# A nanobody on a Bacillaceae histidine kinase: the interface, residue by residue

The most distinctive residue of this site is a glutamate on a helix of the target. The binder's third loop meets it with an aromatic side chain and a backbone hydrogen bond, yet also brings an acid of its own close by. The target is a histidine kinase from Bacillaceae, and the sequence may cover only one of its domains. The binder is a nanobody.

Target sequence: MEIKSILMSSENHNGWKIEDLLEQVIVEVSHKINKIINDPSPQAQLVVRNNLAIIEHLGAAEALQRSSYVVLDAMKPNEGPAGKPRIGK

Starting binder sequence: QVQLVESGGGSVQAGGSLRLSCAASGSTFSSLAFGWYRQAPGKQRELVAAISSGGRPIYADFVKGRFTISRDNAKNTVYLQMNSLKPEDTAVYYCKAARNFESLFRDGDTYWGQGTQVTVSS

Modelled complex:
């Protein structure tokens, strides 16, 4: 109860795939700034710039995760008998 | 070193649609972030939508789902699909490019197109 596992794993089947979690966070950060994106105050503009940088960093992290998935998927056997989960799925 | 040319503007009745294009040349398109801005007579220029180099969009709140920004890296072009147009959308629309998403909101190291007029009649 005190510690929450949020990522999908063999021990947490209902958890998030990293790429899906990152995409959801990106969407929510984007919506957060919509109301202030044209606010000329220096404070609002700092928040906007920081969140745009955050979106780019999260997008880069998602791209790395998807790149790893492409490599791992290419290595798997077609429906192998063991059915073991791939790393990062 | 980056040149931007907007097109697709024109006159349309309220409720209509237009698609704006921004063709970029002179640099690595896929590494740039882009924004669409607009300026009506007597008003300050305001952001309409922006898109990261990775294709992630943001929108000003007034857009309310009516516009969609997109990019086609193969054609070095950014688009703004504008639906459900209203007379208050009448403005000159400008394309802006920057080295990254947050730099769209800084002076310096950014490039502007010359603009395309959008006129929405009631």
């Amino acid at each position: 109860m005190e510690i929450k596992s949020i990522l999908m794993s063999s021990e947490n089947h209902n958890g998030w795939k990293i790429e899906d979690l990152l995409e959801q966070v990106i969407v929510e950060v984007s919506h957060k700034i919509n109301k202030i994106i044209n606010d000329p105050s220096p404070q609002a503009q700092l928040v906007v710039r920081n969140n745009l940088a955050i979106i780019e960093h999260l997008g880069a992290a998602e791209a790395l995760q998807r790149s790893s998935y492409v490599v791992l998927d290419a290595m798997k056997p077609n429906e192998g008998p063991a059915g073991k989960p791939r790393i990062g799925k | 070193q980056v040149q931007l040319v907007e097109s697709g503007g024109g006159s349309v009745q309220a409720g209509g649609s237009l698609r704006l294009s921004c063709a970029a040349s002179g640099s690595t398109f896929s590494s740039l972030a882009f924004g669409w801005y607009r300026q009506a007579p007597g008003k300050q220029r305001e952001l309409v939508a922006a898109i990261s180099s990775g294709g992630r969009p943001i929108y000003a709140d007034f857009v309310k789902g009516r516009f969609t920004i997109s990019r086609d890296n193969a054609k070095n072009t950014v688009y703004l699909q504008m639906n459900s147009l209203k007379p208050e959308d009448t403005a000159v629309y400008y394309c802006k490019a920057a080295r990254n998403f947050e730099s769209l909101f800084r002076d310096g190291d950014t490039y502007w197109g010359q603009g395309t007029q959008v006129t929405v009649s009631s």

Nothing here was measured: the structures are computed, and the effect of each sequence change was inferred from how a structure prediction model rated the interface. Numbering is sequential along each chain, not a standard antibody scheme.

The glutamate is E56 of the target. The binder's F101 packs against it and against L52 and I55, while the binder's E102 sits near E56 and R49. In the second loop, R56 faces the target's acids E23 and E62, and I58 rests on I37 and L52. From the framework, L47 touches I37 and N38, and D61 pairs with K35. The binder's F105 and R106 cover the target around R49.

## The acidic pair, E23 and E62

The first round tested R to H at position 56 on the binder: predicted binding up vs. the running best, which at this point was the starting design. R56 had formed salt bridges with the target's E23 and E62 and packed on I26, I55 and G59. H56 hydrogen-bonded to both acids and kept only I26. The contacts look thinner, so they do not explain the gain. The histidine was carried forward.

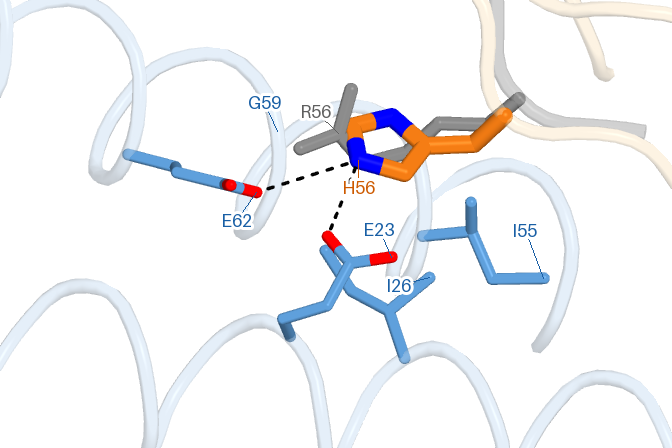
R to H at position 56, old side chain gray and new one orange, with the target's E23, I26, I55, G59 and E62 in blue. Each close-up shows one of several predicted models, with close polar atoms joined by dashes; the text goes by what most predictions agree on, which may be fewer bonds.

Once the variant with H to N at position 56 and E to P at position 102 was considered, binding was expected to decrease greatly relative to the running best. N56 lost the hydrogen bonds to the target's E23 and E62 and touched only I55. P102 leaned on L52 and A53 instead of R49. Losing the polar link to the acids probably hurt, but the proline came along too, so the blame cannot be divided. H56 and E102 stayed.

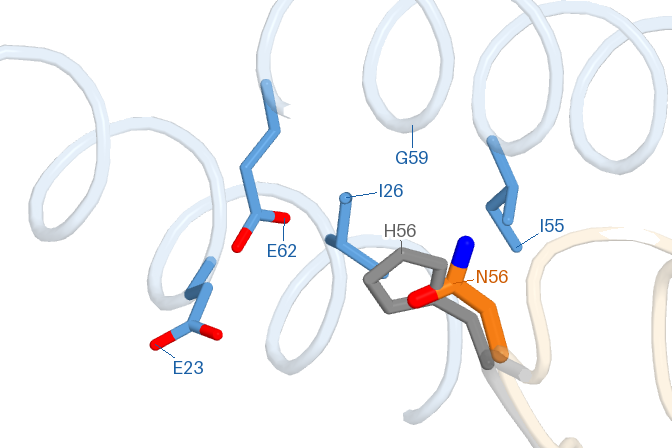
H to N at position 56, with the target's E23, I26, I55, G59 and E62.

Note on P to D at position 57, Y to Q at position 59 and E to L at position 102: predicted binding went down, by a wide margin. In the running best, P57 grazed the target's S30, Y59 grazed N34, and E102 packed on R49. The model could not place the variant with any certainty, so there are no new contacts to read. One plausible factor is the new acid at position 57, close to a target surface already rich in acids. The running best was unchanged.

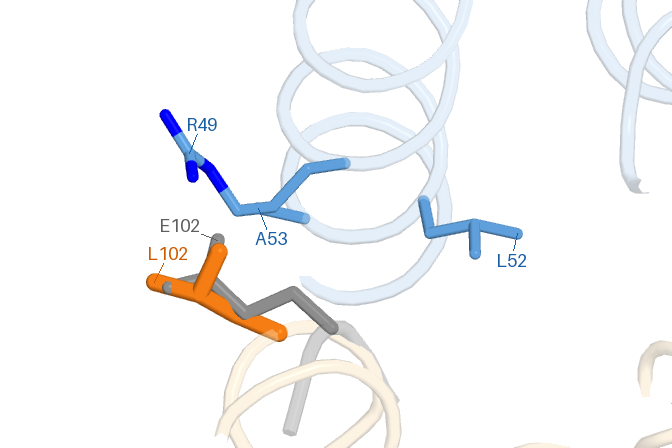
E to L at position 102, with the target's R49, L52 and A53.

## Around E56

When introduced into this binder, N to D at position 100 had essentially no predicted effect on binding to the target. N100 only brushed the target's E56, and D100 put a negative charge near that same acid. Such a pairing should be unfavorable, but the contact was perhaps too slight to matter. The asparagine stayed.

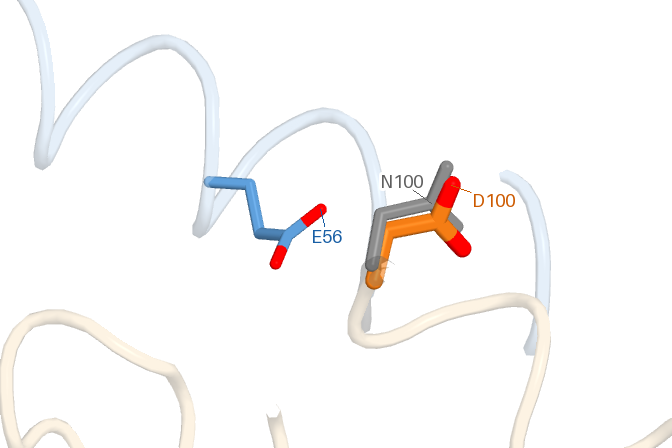
N to D at position 100, with the target's E56.

F to W at position 101 on the binder: predicted binding far down vs. the running best. F101 packed on the target's L52, I55 and E56, and its backbone hydrogen-bonded to E56. With tryptophan, the model no longer settled on a placement. The larger ring may simply be too big for the space that phenylalanine fills. F101 stayed.

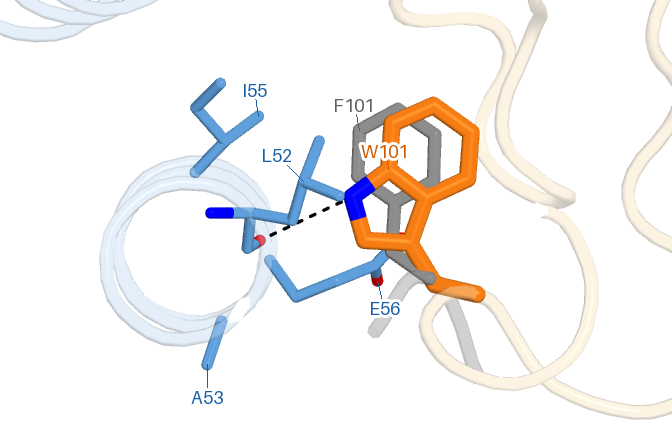
F to W at position 101, with the target's L52, A53, I55 and E56.

## The face from I37 to L52

Once the variant with F to S at position 105 was considered, binding was expected to stay about level with the running best. F105 had spread over the target's I37, V48, R49 and L52, whereas S105 touched only R49. Giving up that much greasy contact at so little predicted cost suggests that the ring was not carrying much of the interface. The phenylalanine stayed for now.

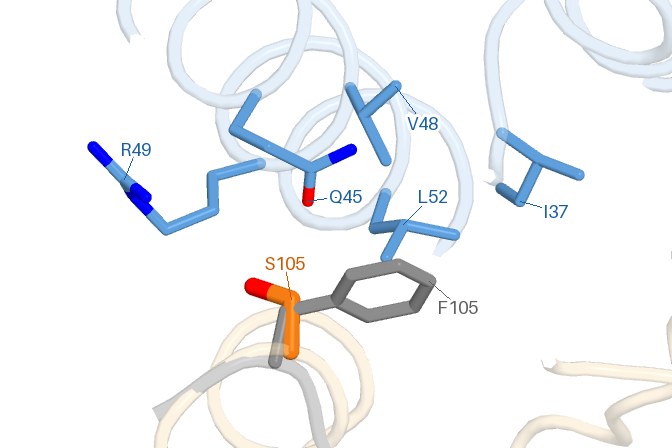
F to S at position 105, with the target's I37, Q45, V48, R49 and L52.

Note on Y to H at position 59, F to V at position 101 and E to D at position 102: predicted binding went down sharply. The mutations altered Y59's light touch on the target's N34, F101's packing on L52, I55 and E56, and E102's packing on R49. The variant had no reliable placement. Valine is smaller than phenylalanine and not aromatic, which may have weakened the anchor, but the round cannot separate the three changes. None was kept.

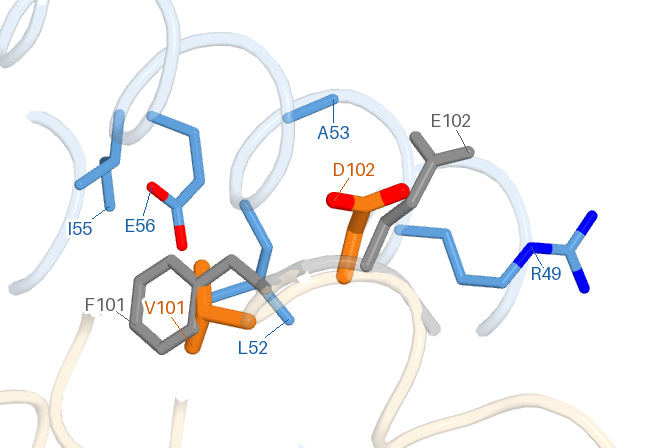
F to V at position 101 and E to D at position 102, with the target's R49, L52, A53, I55 and E56.

When introduced into this binder, P to T at position 57 with F to L at position 105 had next to no predicted effect on binding to the target. T57 grazed the target's S30 just as P57 had. L105 kept V48, R49 and L52 but let go of I37, and H56 picked up I55. Leucine is still greasy, which may be why so little changed. Neither mutation was carried forward.

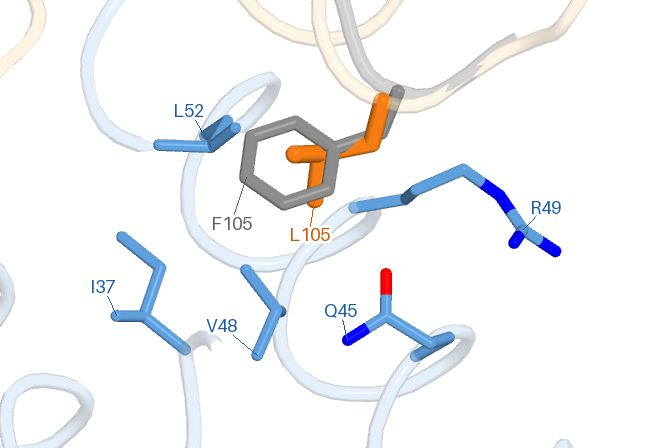
F to L at position 105, with the target's I37, Q45, V48, R49 and L52.

## From E56 toward G59

N to P at position 100 on the binder: predicted binding far down vs. the running best. The side chain being replaced did little more than brush the target's E56, so lost contact is a poor explanation. Proline restricts the backbone, and that may have disturbed the loop that presents F101. The model offered no dependable placement to check this against. N100 stayed.

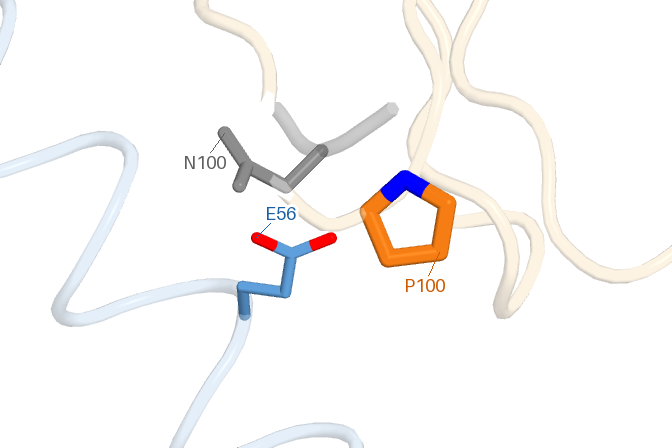
N to P at position 100, the variant laid onto the earlier design's pose, with the target's E56.

Once the variant with G to H at position 54 and F to L at position 105 was considered, binding was expected to increase relative to the running best. G54 had made no steady contact, while H54 packed on the target's G59 and A60. L105 again kept V48, R49 and L52 without I37. The same leucine had come out level beside T57, which hints that the histidine's new contact helped, though no variant isolates it. Both mutations were carried forward.

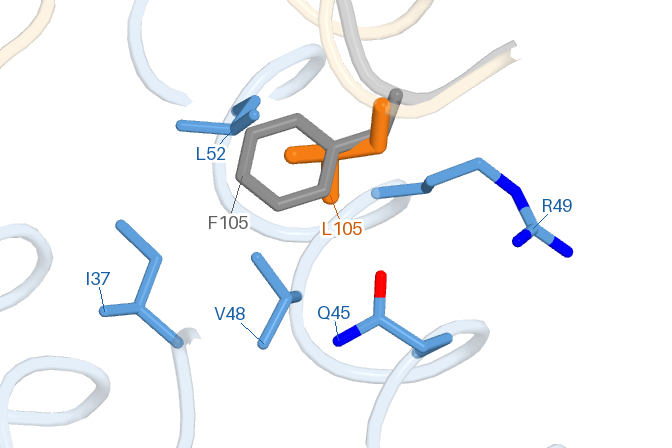
F to L at position 105, with the target's I37, Q45, V48, R49 and L52.

Note on S to K at position 53, P to S at position 57 and F to D at position 101: predicted binding went down, again by a lot. S53 had skimmed the target's E56, P57 had skimmed S30, and F101 had packed on L52, I55 and E56. No trustworthy placement came back. An acid in place of the ring would face E56 and greasy neighbors, a likely penalty, but the other two mutations cannot be excluded. The running best held.

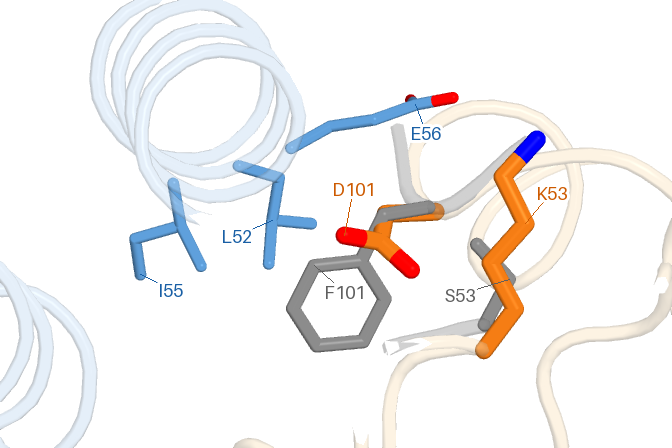
F to D at position 101 and S to K at position 53, with the target's L52, I55 and E56.

## R49 and its neighbors

When introduced into this binder, Y to R at position 59, F to S at position 101 and R to E at position 106 were predicted to impair binding to the target. E106 exchanged a like-charge clash with the target's R49 for a salt bridge. S101 gained a hydrogen bond to E56 and kept the backbone one, but lost I55. The backbone of R59 bonded to N34. Elsewhere, D61 lost its salt bridge with K35 and I58 moved off S30 and I37 onto I55. The gains in polarity apparently did not offset the losses. None was kept.

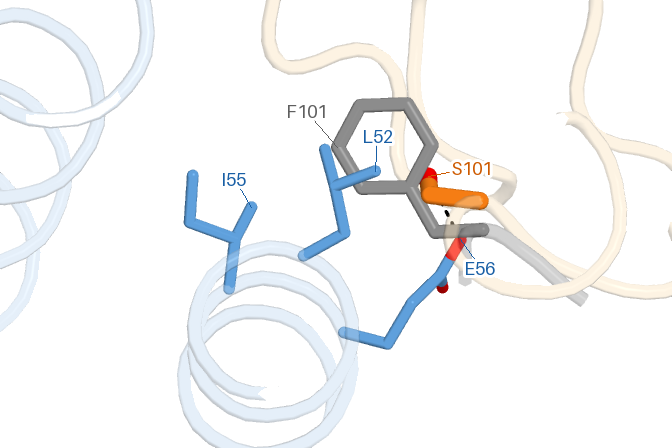
F to S at position 101, with the target's L52, I55 and E56.

Y to F at position 59, N to I at position 100 and L to I at position 105 on the binder: predicted binding roughly flat vs. the running best. F59 still grazed the target's N34, I100 lost its faint touch on E56, and I105 packed on V48, R49 and L52 as L105 had. F101 lost its backbone bond to E56, while S53 gained a bond to that residue. Those shifts may have balanced out. The running best remained.

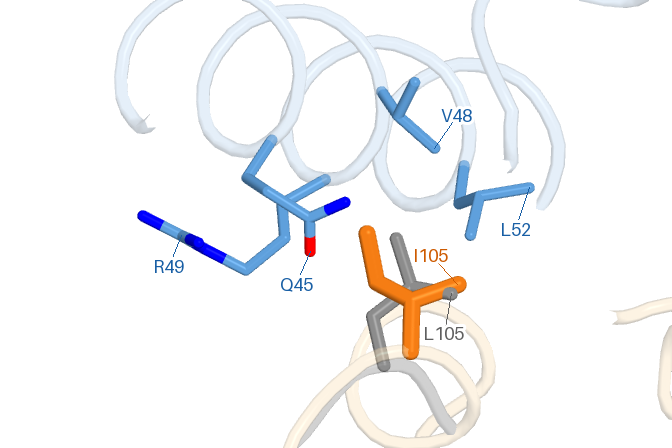
L to I at position 105, with the target's Q45, V48, R49 and L52.

Once the variant with L to I at position 105 and R to F at position 106 was considered, binding was expected to decrease greatly relative to the running best. F106 spread over the target's Q45, V48, R49 and L52, leaving I105 only L52. E102 gained a salt bridge with R49, and the backbone of Y59 a bond to N34. But L47 lost its backbone bond to N38, and I58 lost I37 and L52. The bulky ring may have shifted the binder off its other contacts. Both mutations were dropped.

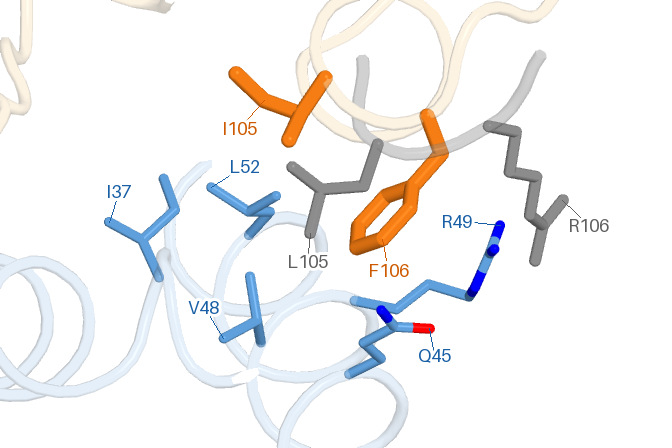
R to F at position 106 and L to I at position 105, with the target's I37, Q45, V48, R49 and L52.

## The greasy patch from S30 to I37

Note on I to L at position 58 with N to H at position 100: predicted binding stayed about where it was. I58 had packed on the target's S30, I37 and L52; L58 swapped S30 for I33. H100 brushed E56 much as N100 had. The two side chains at position 58 are alike in size and greasiness, which fits the level result. Neither mutation was carried forward.

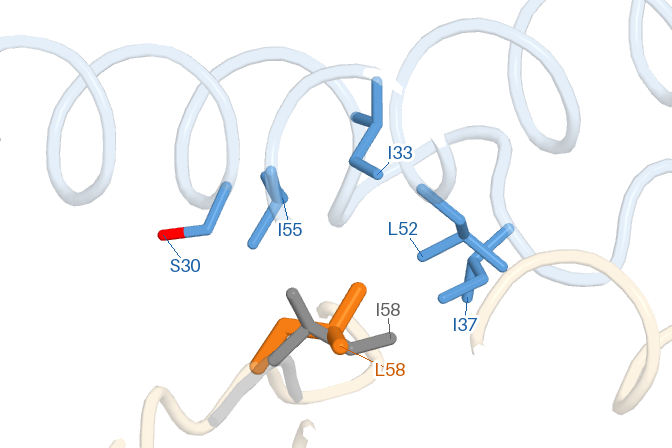
I to L at position 58, with the target's S30, I33, I37, L52 and I55.

When introduced into this binder, S to A at position 53, I to L at position 58 and F to H at position 101 were predicted to impair binding to the target severely. On paper H101 kept all of F101's contacts, and its side chain added a hydrogen bond to the backbone of the target's L52. L58 gained I33 but lost L52, and A53 no longer touched E56. These contacts do not account for so large a drop. The running best stood.

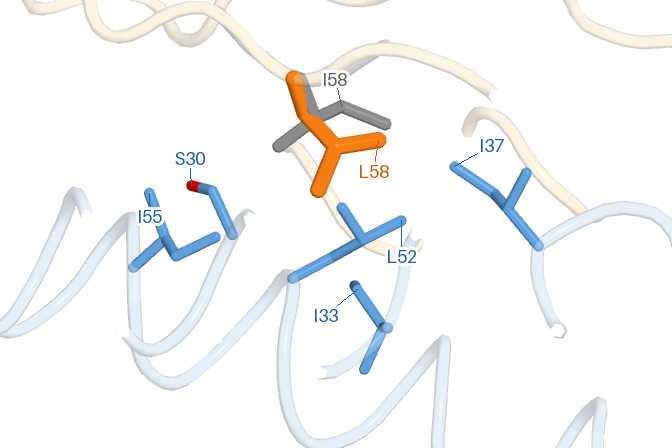
I to L at position 58, with the target's S30, I33, I37, L52 and I55.

## Q45 and the edge beside it

L to N at position 105 on the binder: predicted binding about flat vs. the running best. N105 gave up the target's V48 and L52, kept R49, and hydrogen-bonded to Q45. The new polar contact may have made up for the lost greasy ones. L105 stayed.

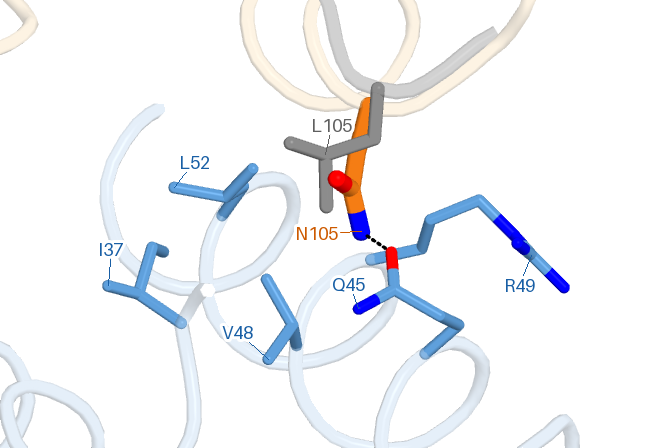
L to N at position 105, with the target's I37, Q45, V48, R49 and L52.

Once the variant with I to V at position 58, N to S at position 100 and L to Q at position 105 was considered, binding was expected to increase relative to the running best. V58 held the target's S30, I37 and L52, and S100 still brushed E56. The side chain of Q105 hydrogen-bonded to Q45 and to the backbone of I37, and packed on R49. Those bonds are the clearest change and may have helped, but the mutations were not tested apart. All three were carried forward.

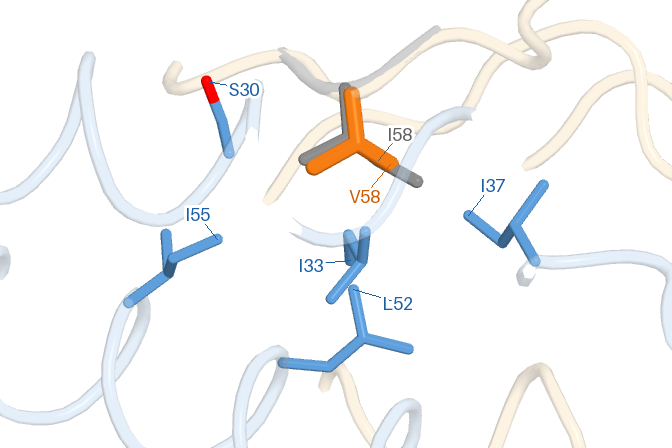
I to V at position 58, with the target's S30, I33, I37, L52 and I55.

Note on E to P at position 102, S to G at position 103 and Q to L at position 105: predicted binding stayed nearly put. P102 packed on the target's R49, L52 and A53, losing the acid that had sat near E56. G103, like S103, made no steady contact. L105 returned to V48, R49 and L52, without Q105's hydrogen bonds. Greasy contact may have stood in for polar contact here. None was kept.

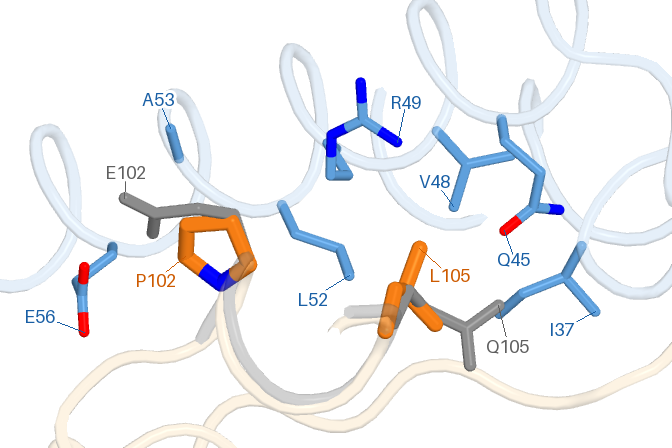
Q to L at position 105 and E to P at position 102, with the target's I37, Q45, V48, R49, L52, A53 and E56.

The best design overall was therefore the one with V58, S100 and Q105, which also carries H54 and H56. It was predicted to bind far better than the starting design, with a confidently modelled interface.

Final binder sequence: QVQLVESGGGSVQAGGSLRLSCAASGSTFSSLAFGWYRQAPGKQRELVAAISSHGHPVYADFVKGRFTISRDNAKNTVYLQMNSLKPEDTAVYYCKAARSFESLQRDGDTYWGQGTQVTVSS

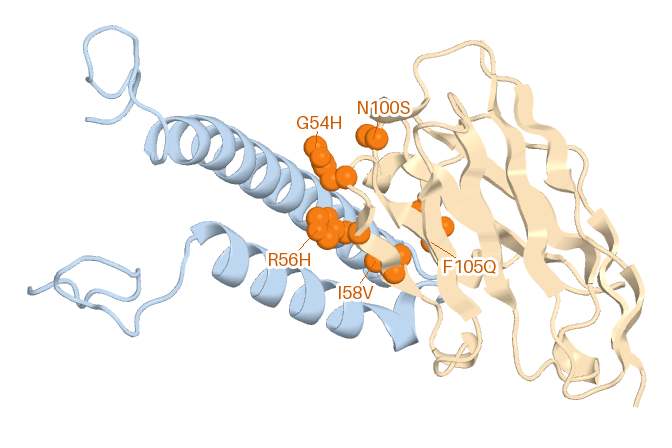
The whole final complex, target pale blue and binder pale orange, with the side chains that differ from the start as orange spheres.

## What this target wants from a binder

The predictions favor phenylalanine at position 101, set against the target's L52, I55 and E56. Tryptophan alone was strongly disfavored, and every variant with valine, aspartate, serine or histidine there also fell, though always alongside other mutations.

Facing E23 and E62, a side chain that can bond to acids is favored at position 56. Histidine was predicted to do better than arginine; asparagine lost those bonds in a variant that fell. Histidine at position 54, over G59 and A60, looks useful but was never tested alone.

Position 58 wants a medium-sized greasy side chain against I37 and its neighbors. Valine sits in the best design, and leucine came out level in one pairing. Position 105 is forgiving: serine, asparagine and leucine all appeared in level variants, while glutamine, which reaches Q45 and the backbone of I37, is in the best design.

Near E56, position 100 tolerates several small or polar side chains, but proline is best avoided. At position 106, arginine is the safer choice despite its like charge near R49, since the variants with glutamate and phenylalanine both fell, each with other changes present. Position 102 remains unsettled: proline appeared in one variant that fell far and in another that held level.